Student: The target is the toxin HicA from the Microgenomates group, possibly just one domain of it: MSKLPFLKSREVLSLLFACGFEKVCTTGSHIRLRKGKHLVTVAFHSKGSIPVGTLKSIIRQSGLTQEEFFKRKP

The starting design is an 85-residue minibinder: SLQERLLREAAEAAERVAEISDEYGYTEDGITYSLDNKETEFYQKLHDMFDNGEITEEEYQRLFEKIYQIFKPIKEEALERAARR

Co-folded model of the target and the binder:
Amino acid sequence: MSKLPFLKSREVLSLLFACGFEKVCTTGSHIRLRKGKHLVTVAFHSKGSIPVGTLKSIIRQSGLTQEEFFKRKP
Amino acid sequence: SLQERLLREAAEAAERVAEISDEYGYTEDGITYSLDNKETEFYQKLHDMFDNGEITEEEYQRLFEKIYQIFKPIKEEALERAARR
């Protein structure tokens, strides 16, 4: 069984940017990013990891497989 | 309706997290982290409703804003209470 790592919001954003997502707006602490038809929302925090369930949902909504998300290639 | 239930659940969840943060004396960072994470859960639910065709893009944007406006004052009050501790 593969387990998702504990990632900080900065790391999740970096991976999304590497996968071709671009920031479209910010509402409070929540950044919305888009690639084509896929929209994802990430809460930005300087501390604490993104809950694993939230990361799983972000990956699903991005339209990427876990392998693609963690590949870091454009 | 489904949308009204979602908004009621968001308000109830935000209040519960704020109550816990006050009961346990969370720091400012802890308050922000816990409330922002709960808020994210509701945005994730909203994305799923949009993806499933249950709401339109216009409804998605409107409900996103409503969830934000529900959480904002609750976060502000929780932070103010922490500053007074």
């Amino acid at each position: 069984m593969s387990k998702l790592p504990f990632l900080k919001s900065r790391e999740v954003l970096s991976l999304l940017f590497a996968c071709g997502f671009e920031k479209v707006c910010t509402t409070g602490s929540h950044i919305r990013l888009r690639k084509g038809k896929h929209l994802v929302t990430v809460a930005f925090h300087s501390k604490g990891s993104i809950p694993v369930g939230t990361l799983k949902s972000i990956i699903r909504q991005s339209g990427l497989t876990q392998e693609e998300f963690f590949k870091r290639k454009p | 309706s489904l949308q009204e239930r979602l908004l009621r659940e968001a308000a109830e969840a935000a209040e519960r997290v704020a109550e816990i943060s006050d009961e346990y004396g969370y720091t400012e960072d802890g308050i922000t982290y816990s409330l922002d994470n709960k808020e994210t859960e509701f945005y994730q639910k909203l994305h799923d409703m949009f993806d499933n065709g249950e709401i339109t893009e216009e409804e998605y944007q409107r409900l996103f804003e409503k969830i934000y406006q529900i959480f904002k004052p609750i976060k502000e009050e929780a932070l103010e209470r922490a500053a007074r501790r």

Where do they meet?

Tutor: Binder helix 2 runs across the target's His30, its loop from His45 to Pro51, and its helix bearing Ser57, Arg60 and Gln61. Binder helix 3 meets the target's strands around Thr27, Arg32, Leu39 and Thr41. All structures and binding effects here are computed, so they are plausible estimates rather than measurements.

Student: With the start as incumbent, what comes of changing binder aspartate 29 to glutamine, tyrosine 60 to glutamine and tyrosine 68 to threonine?

Tutor: That variant scores far below the incumbent and cannot be placed reliably. Asp29 ordinarily pairs with target Lys47, while Tyr60 rests against target Leu39 and Tyr68 against target Thr27 and Gly28. Losing the charge or either ring could be responsible.

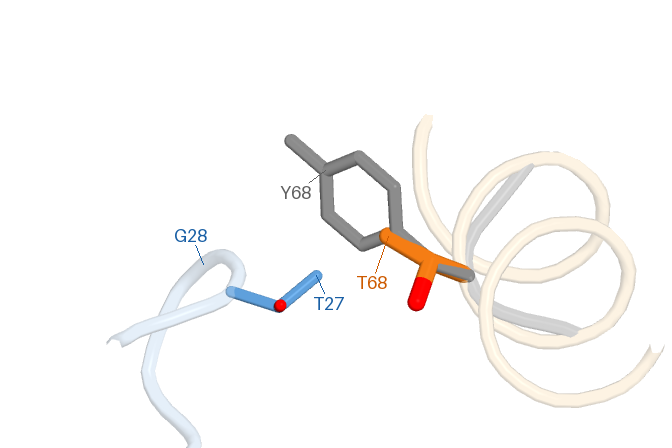
Tyrosine 68 to threonine is overlaid on the earlier pose, old side chain gray and new orange, with target Thr27 and Gly28 in blue. Throughout, dashed lines are the polar contacts of just the one model drawn; the text counts only contacts that most of the models share.

Student: And aspartate 36 to asparagine with glutamine 44 to tyrosine, both in helix 2?

Tutor: Predicted binding is much weaker. Asp36 hydrogen-bonds to target Ser29 and His30 and touches His45, whereas Asn36 only grazes them. Tyr44 trades a hydrogen bond with target Gln61 for one to the target's Thr41 backbone and covers more surface, evidently without rescuing the pair.

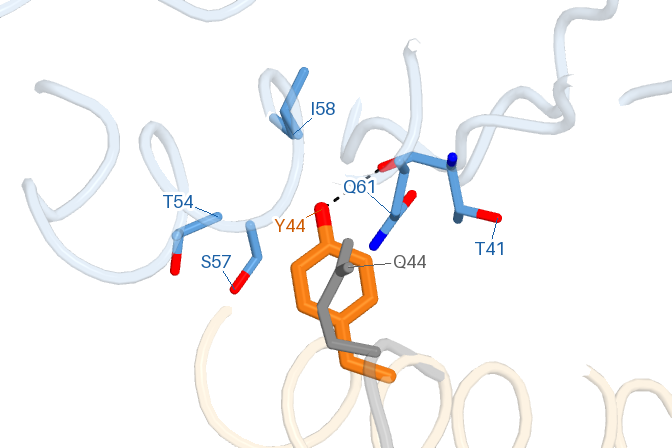
Glutamine 44 to tyrosine appears beside target Thr41, Thr54, Ser57 and Gln61.

Student: What about threonine 40 to serine and histidine 47 to tyrosine?

Tutor: This scores far below the incumbent, with no dependable placement. Thr40 hydrogen-bonds to target His30, and His47 lies against target Leu39 and Gln61. Serine keeps the hydroxyl, so the missing methyl or the bulkier ring at 47 may be the trouble.

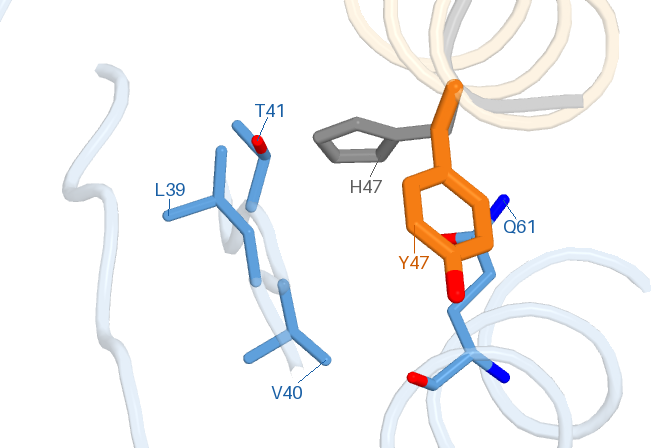
Histidine 47 to tyrosine is overlaid on the earlier pose near target Leu39 and Gln61.

Student: Suppose we change aspartate 36 to histidine, aspartate 51 to arginine and tyrosine 68 to threonine?

Tutor: The variant is predicted to bind far more weakly, and its position is uncertain. Asp51 has no stable target contact, so suspicion falls more on losing the carboxylate by target Ser29 or the ring over target Thr27 and Gly28.

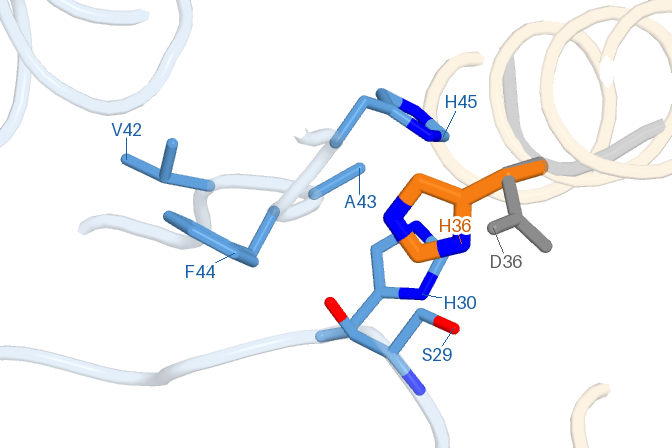
Aspartate 36 to histidine is overlaid on the earlier pose near target Ser29, His30 and His45.

Student: How do threonine 56 to serine, phenylalanine 64 to methionine and tyrosine 68 to alanine fare?

Tutor: They score below the incumbent. The helix 3 rings cover target Thr27, Gly28, Arg32 and Thr41, but their replacements reach only Thr27. Loop residue 56 stays out of the interface. The lost packing seems to outweigh gains that include a salt bridge from binder Glu57 to target Arg34.

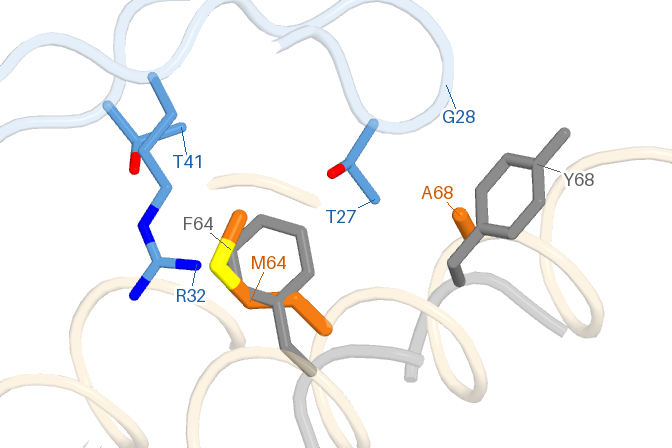
Phenylalanine 64 to methionine and tyrosine 68 to alanine face target Thr27, Gly28, Arg32 and Thr41.

Student: What of aspartate 48 to proline with phenylalanine 64 to tryptophan?

Tutor: Much weaker binding is predicted, with no trustworthy arrangement. Proline removes the charge that pairs with target Arg60 and may kink helix 2, while tryptophan may be too large for the space Phe64 fills.

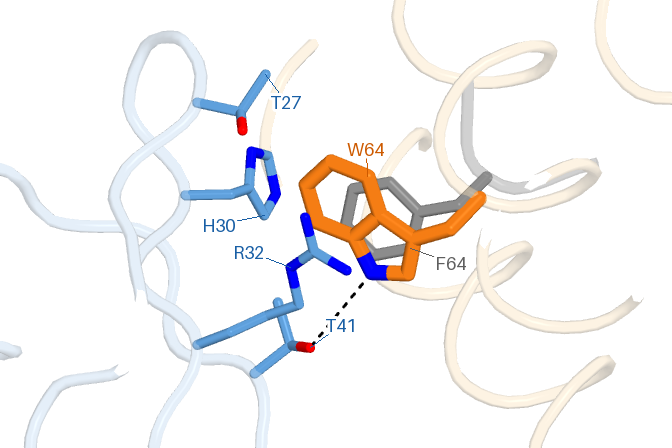
Phenylalanine 64 to tryptophan is shown with target Thr27, His30, Arg32 and Thr41.

Student: And glutamine 44 to aspartate, threonine 56 to serine and the binder's glutamine 61 to glutamate?

Tutor: This scores above the incumbent and takes its place. Asp44 hydrogen-bonds to target Ser57 as well as Gln61, and Glu61 turns a hydrogen bond with target Arg32 into a salt bridge. Ser56 makes no lasting contact, and His47 loses its packing against target Leu39. Either new carboxylate could explain the gain.

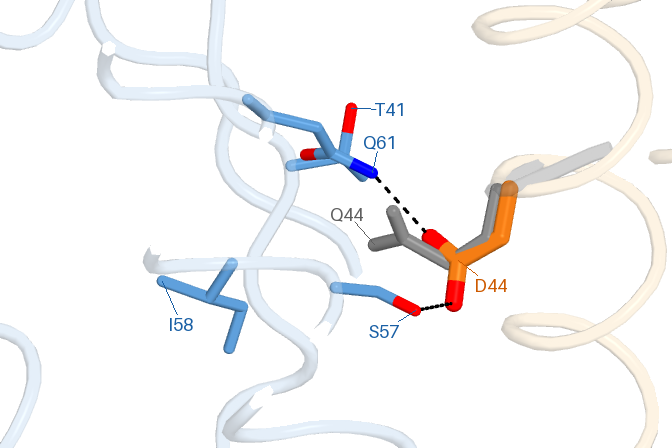
Glutamine 44 to aspartate appears among target Thr41, Ser57, Ile58 and Gln61.

Student: From there, what about tyrosine 33 to phenylalanine, aspartate 44 to serine and phenylalanine 64 to arginine?

Tutor: It scores far below the new incumbent, and its contacts cannot be trusted. Phe33 lacks the hydroxyl for bonding to the target's Ser49 backbone, Ser44 gives up the carboxylate, and Arg64 would bring positive charge near target Arg32. Each might hurt.

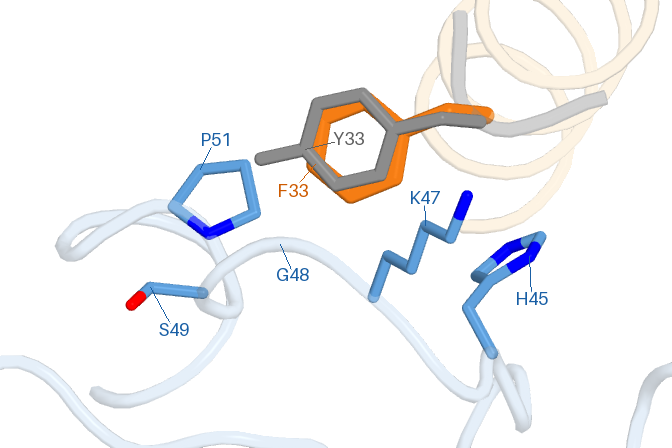
Tyrosine 33 to phenylalanine lies beside target His45, Gly48 and Ser49.

Student: Consider threonine 40 to glutamine, histidine 47 to glutamate and tyrosine 60 to aspartate.

Tutor: Binding is expected to be far weaker, and no clear placement emerges. In the incumbent, His47 bonds to the backbone of target Leu39 and Tyr60 leans on that leucine. Acids probably suit this greasy neighbour poorly, and Gln40 may be too long to bond with target His30.

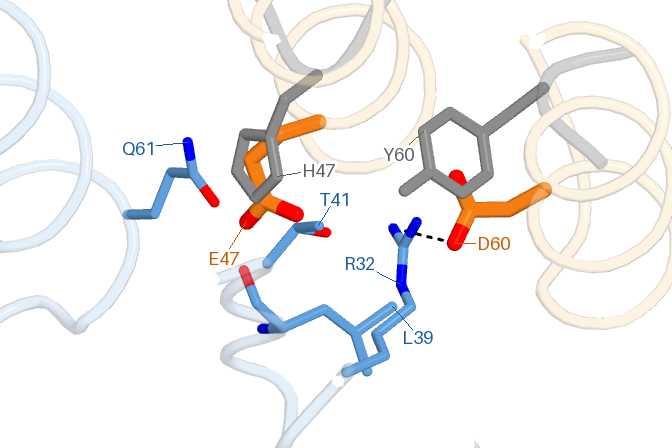
Histidine 47 to glutamate and tyrosine 60 to aspartate appear with target Arg32, Leu39 and Gln61.

Student: How about tyrosine 33 to asparagine, aspartate 36 to tyrosine and asparagine 37 to tyrosine?

Tutor: That scores far below the incumbent, leaving the complex unresolved. The original residues fit against the target's loop from His45 to Pro51, and rearranging large and small side chains plausibly spoils that fit.

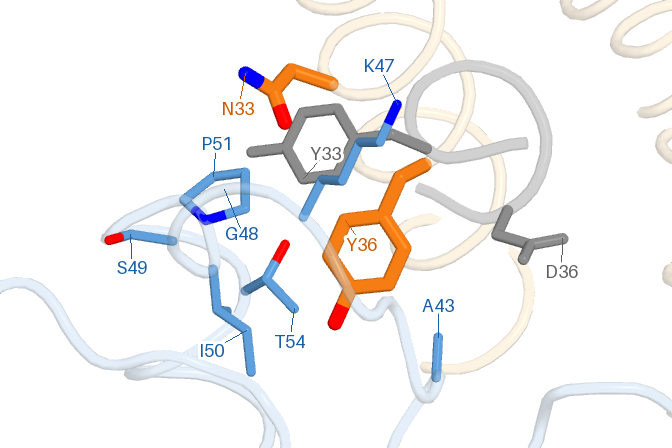
Aspartate 36 to tyrosine and tyrosine 33 to asparagine are drawn near target Gly48, Ser49 and Pro51.

Student: And aspartate 29 to asparagine, glutamate 39 to lysine and phenylalanine 64 to tyrosine?

Tutor: The prediction is much weaker binding, without a reliable geometry. The partner of target Lys47 becomes neutral, the charge beside target His30 reverses, and the ring at 64 gains a hydroxyl. This basic site may disfavor a more positive binder, though the hydroxyl could also interfere.

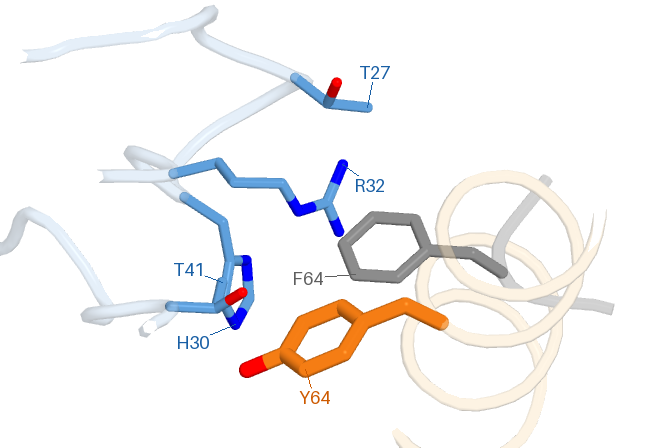
Phenylalanine 64 to tyrosine faces target Thr27, His30, Arg32 and Thr41.

Student: What happens with aspartate 29 to glutamate and aspartate 36 to glutamine?

Tutor: The pair scores far below the incumbent and finds no convincing position. Glu29 keeps the charge that attracts target Lys47, so the longer, neutral Gln36 by target Ser29 is the likelier cause, although neither is tested alone.

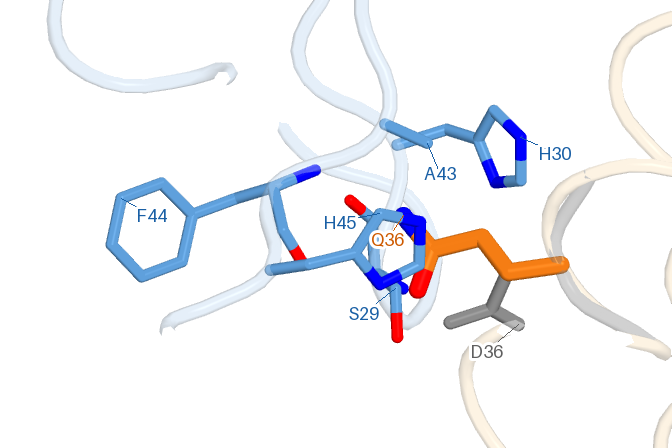
Aspartate 36 to glutamine is overlaid on the earlier pose beside target Ser29, His30 and His45.

Student: And histidine 47 to asparagine with tyrosine 68 to aspartate?

Tutor: This variant is predicted to bind far more weakly. Asn47 hydrogen-bonds to target Gln61 instead of the target's Leu39 backbone, and Asp68 keeps target Thr27 but loses Gly28. New contacts, such as binder Phe50 against target Leu39, apparently cannot make up for the rings.

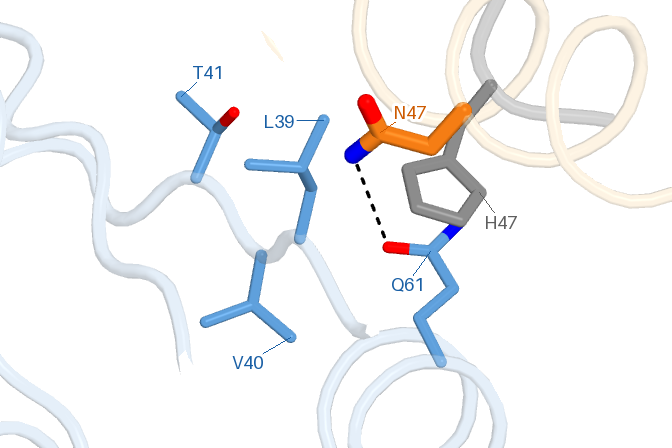
Histidine 47 to asparagine is shown with target Leu39, Val40, Thr41 and Gln61.

Student: What about threonine 32 to serine and tyrosine 43 to leucine, in helix 2?

Tutor: They score above the incumbent, and both are kept. Like their predecessors, Ser32 only brushes target His45 and Leu43 sits against target His30. Elsewhere, Asp44 now presses on target Ser57 and His47 regains its packing with target Leu39, so the smaller side chains may let the helix settle better.

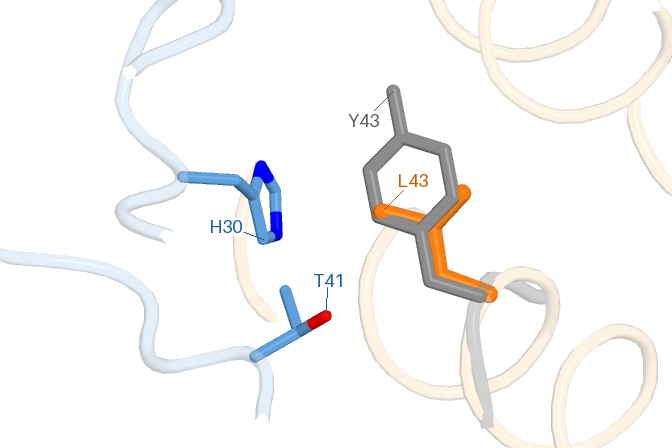
Tyrosine 43 to leucine appears beside target His30 and Thr41.

Student: And the binder's threonine 27 to serine with glycine 30 to glutamine?

Tutor: The variant scores about level with the incumbent, which stays. Neither loop position 27 nor helix position 30 holds a target contact before or after.

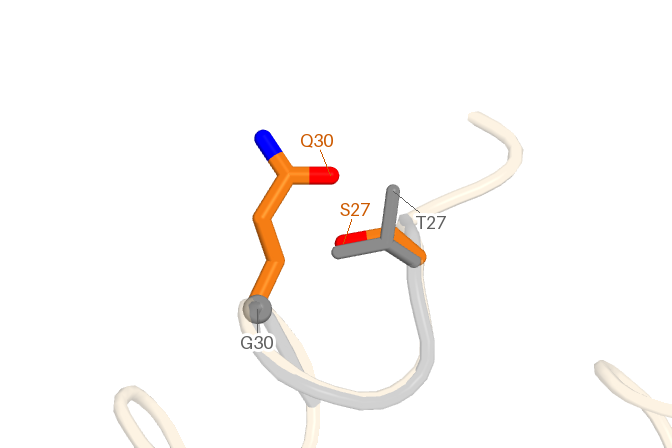
Threonine 27 to serine and glycine 30 to glutamine have no target residue near enough to draw.

Student: How do aspartate 44 to methionine and phenylalanine 64 to methionine do?

Tutor: They score far below the incumbent, with no credible placement. Methionine is a poor substitute for the hydrogen bonding of Asp44 to target Ser57 and Gln61, and probably for the flat ring against target Arg32 and Thr41.

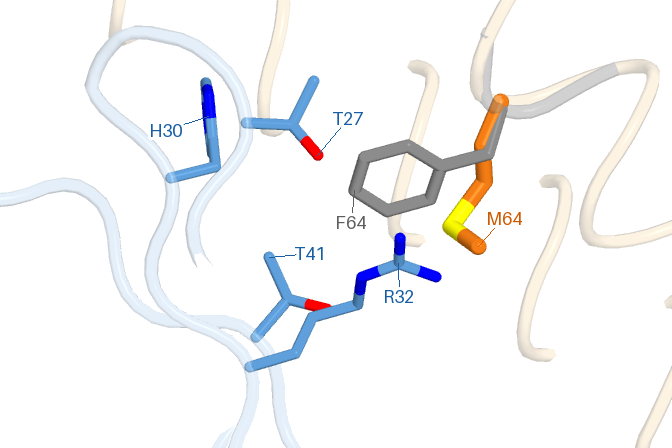
Phenylalanine 64 to methionine is overlaid on the earlier pose near target Thr27, Arg32 and Thr41.

Student: What of glycine 30 to glutamine, phenylalanine 50 to methionine and glutamate 65 to glutamine?

Tutor: This is predicted to bind more tightly and becomes the incumbent. Positions 30 and 50 stay off the target, while Gln65 skims target Arg32 as well as Thr27. Binder Glu57 gains a salt bridge to target Arg34, and Asp44 loses its hydrogen bond to target Ser57. That bridge also appears in losing variants, so the contacts leave the gain largely unexplained.

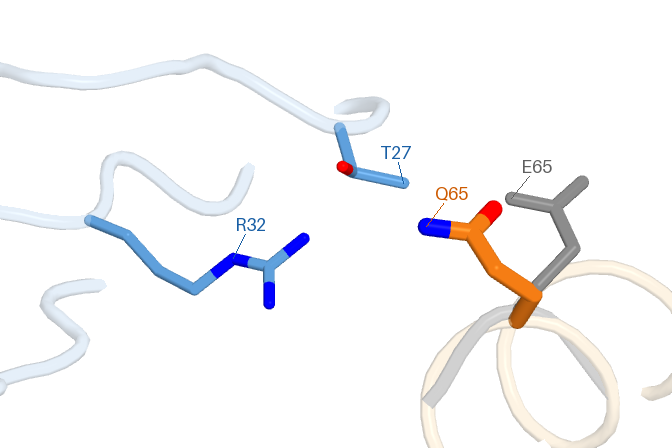
Glutamate 65 to glutamine is drawn with target Thr27 and Arg32.

Student: And tyrosine 33 to glutamine, histidine 47 to asparagine and tyrosine 60 to leucine?

Tutor: Far weaker binding is predicted. Gln33 still bonds to the target's Ser49 backbone but loses the ring's packing along that loop. Asn47 leaves target Leu39 and Leu60 scarcely reaches it, although binder Met50 now does. Hydrogen bonds alone seem unable to replace the rings.

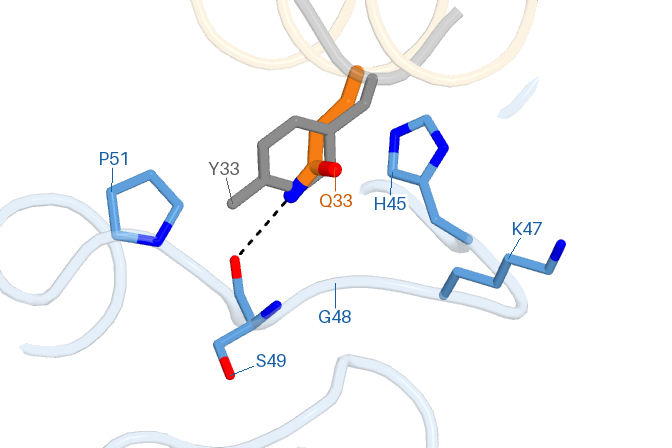
Tyrosine 33 to glutamine lies beside target His45, Gly48 and Ser49.

Student: How about serine 32 to isoleucine, leucine 43 to isoleucine and aspartate 44 to asparagine?

Tutor: That scores below the incumbent. Local contacts persist, and Ile43 even adds target Thr41, but binder Phe64 loses that threonine and binder Lys75 loses a hydrogen bond to target Ser29. The branched isoleucines may shift the fit, or the lost charge may matter.

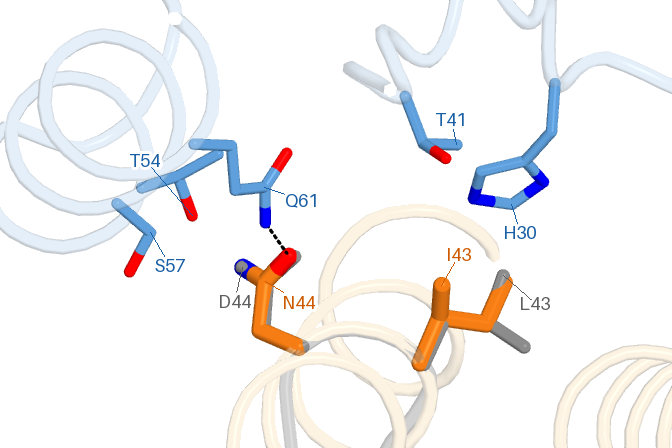
Aspartate 44 to asparagine and leucine 43 to isoleucine appear with target His30, Thr41, Ser57 and Gln61.

Student: Which design is best overall?

Tutor: It carries Gln30, Ser32, Leu43, Asp44, Met50, Ser56, Glu61 and Gln65, scores far above the start, and has a confidently predicted interface: SLQERLLREAAEAAERVAEISDEYGYTEDQISYSLDNKETEFLDKLHDMMDNGEISEEEYERLFQKIYQIFKPIKEEALERAARR

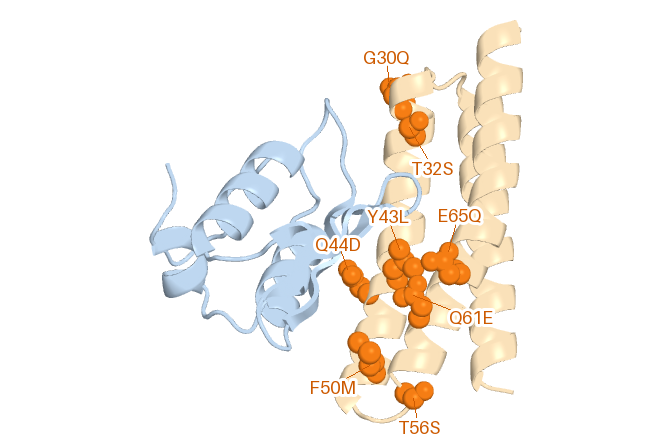
The whole final complex has the target pale blue, the binder pale orange, and side chains that differ from the start as orange spheres.

Student: So what does this target want from a binder?

Tutor: The predictions favor acids facing its basic residues: binder Asp29, Asp48, Glu57 and Glu61 opposite target Lys47, Arg60, Arg34 and Arg32, respectively. They also favor short hydrogen-bonding side chains, with Asp36 at target Ser29, Thr40 at target His30 and Asp44 at target Gln61.

Rings supply much of the packing: Tyr33 on the target's His45 loop, His47 and Tyr60 around target Leu39, and Phe64 and Tyr68 near target Thr27. At binder position 43, leucine suffices.

The predictions argue against replacing Asp36, shrinking or enlarging those rings, adding positive charge at the interface, or putting proline in helix 2. Because every variant combines replacements, these patterns are firmer than the verdict on any single residue.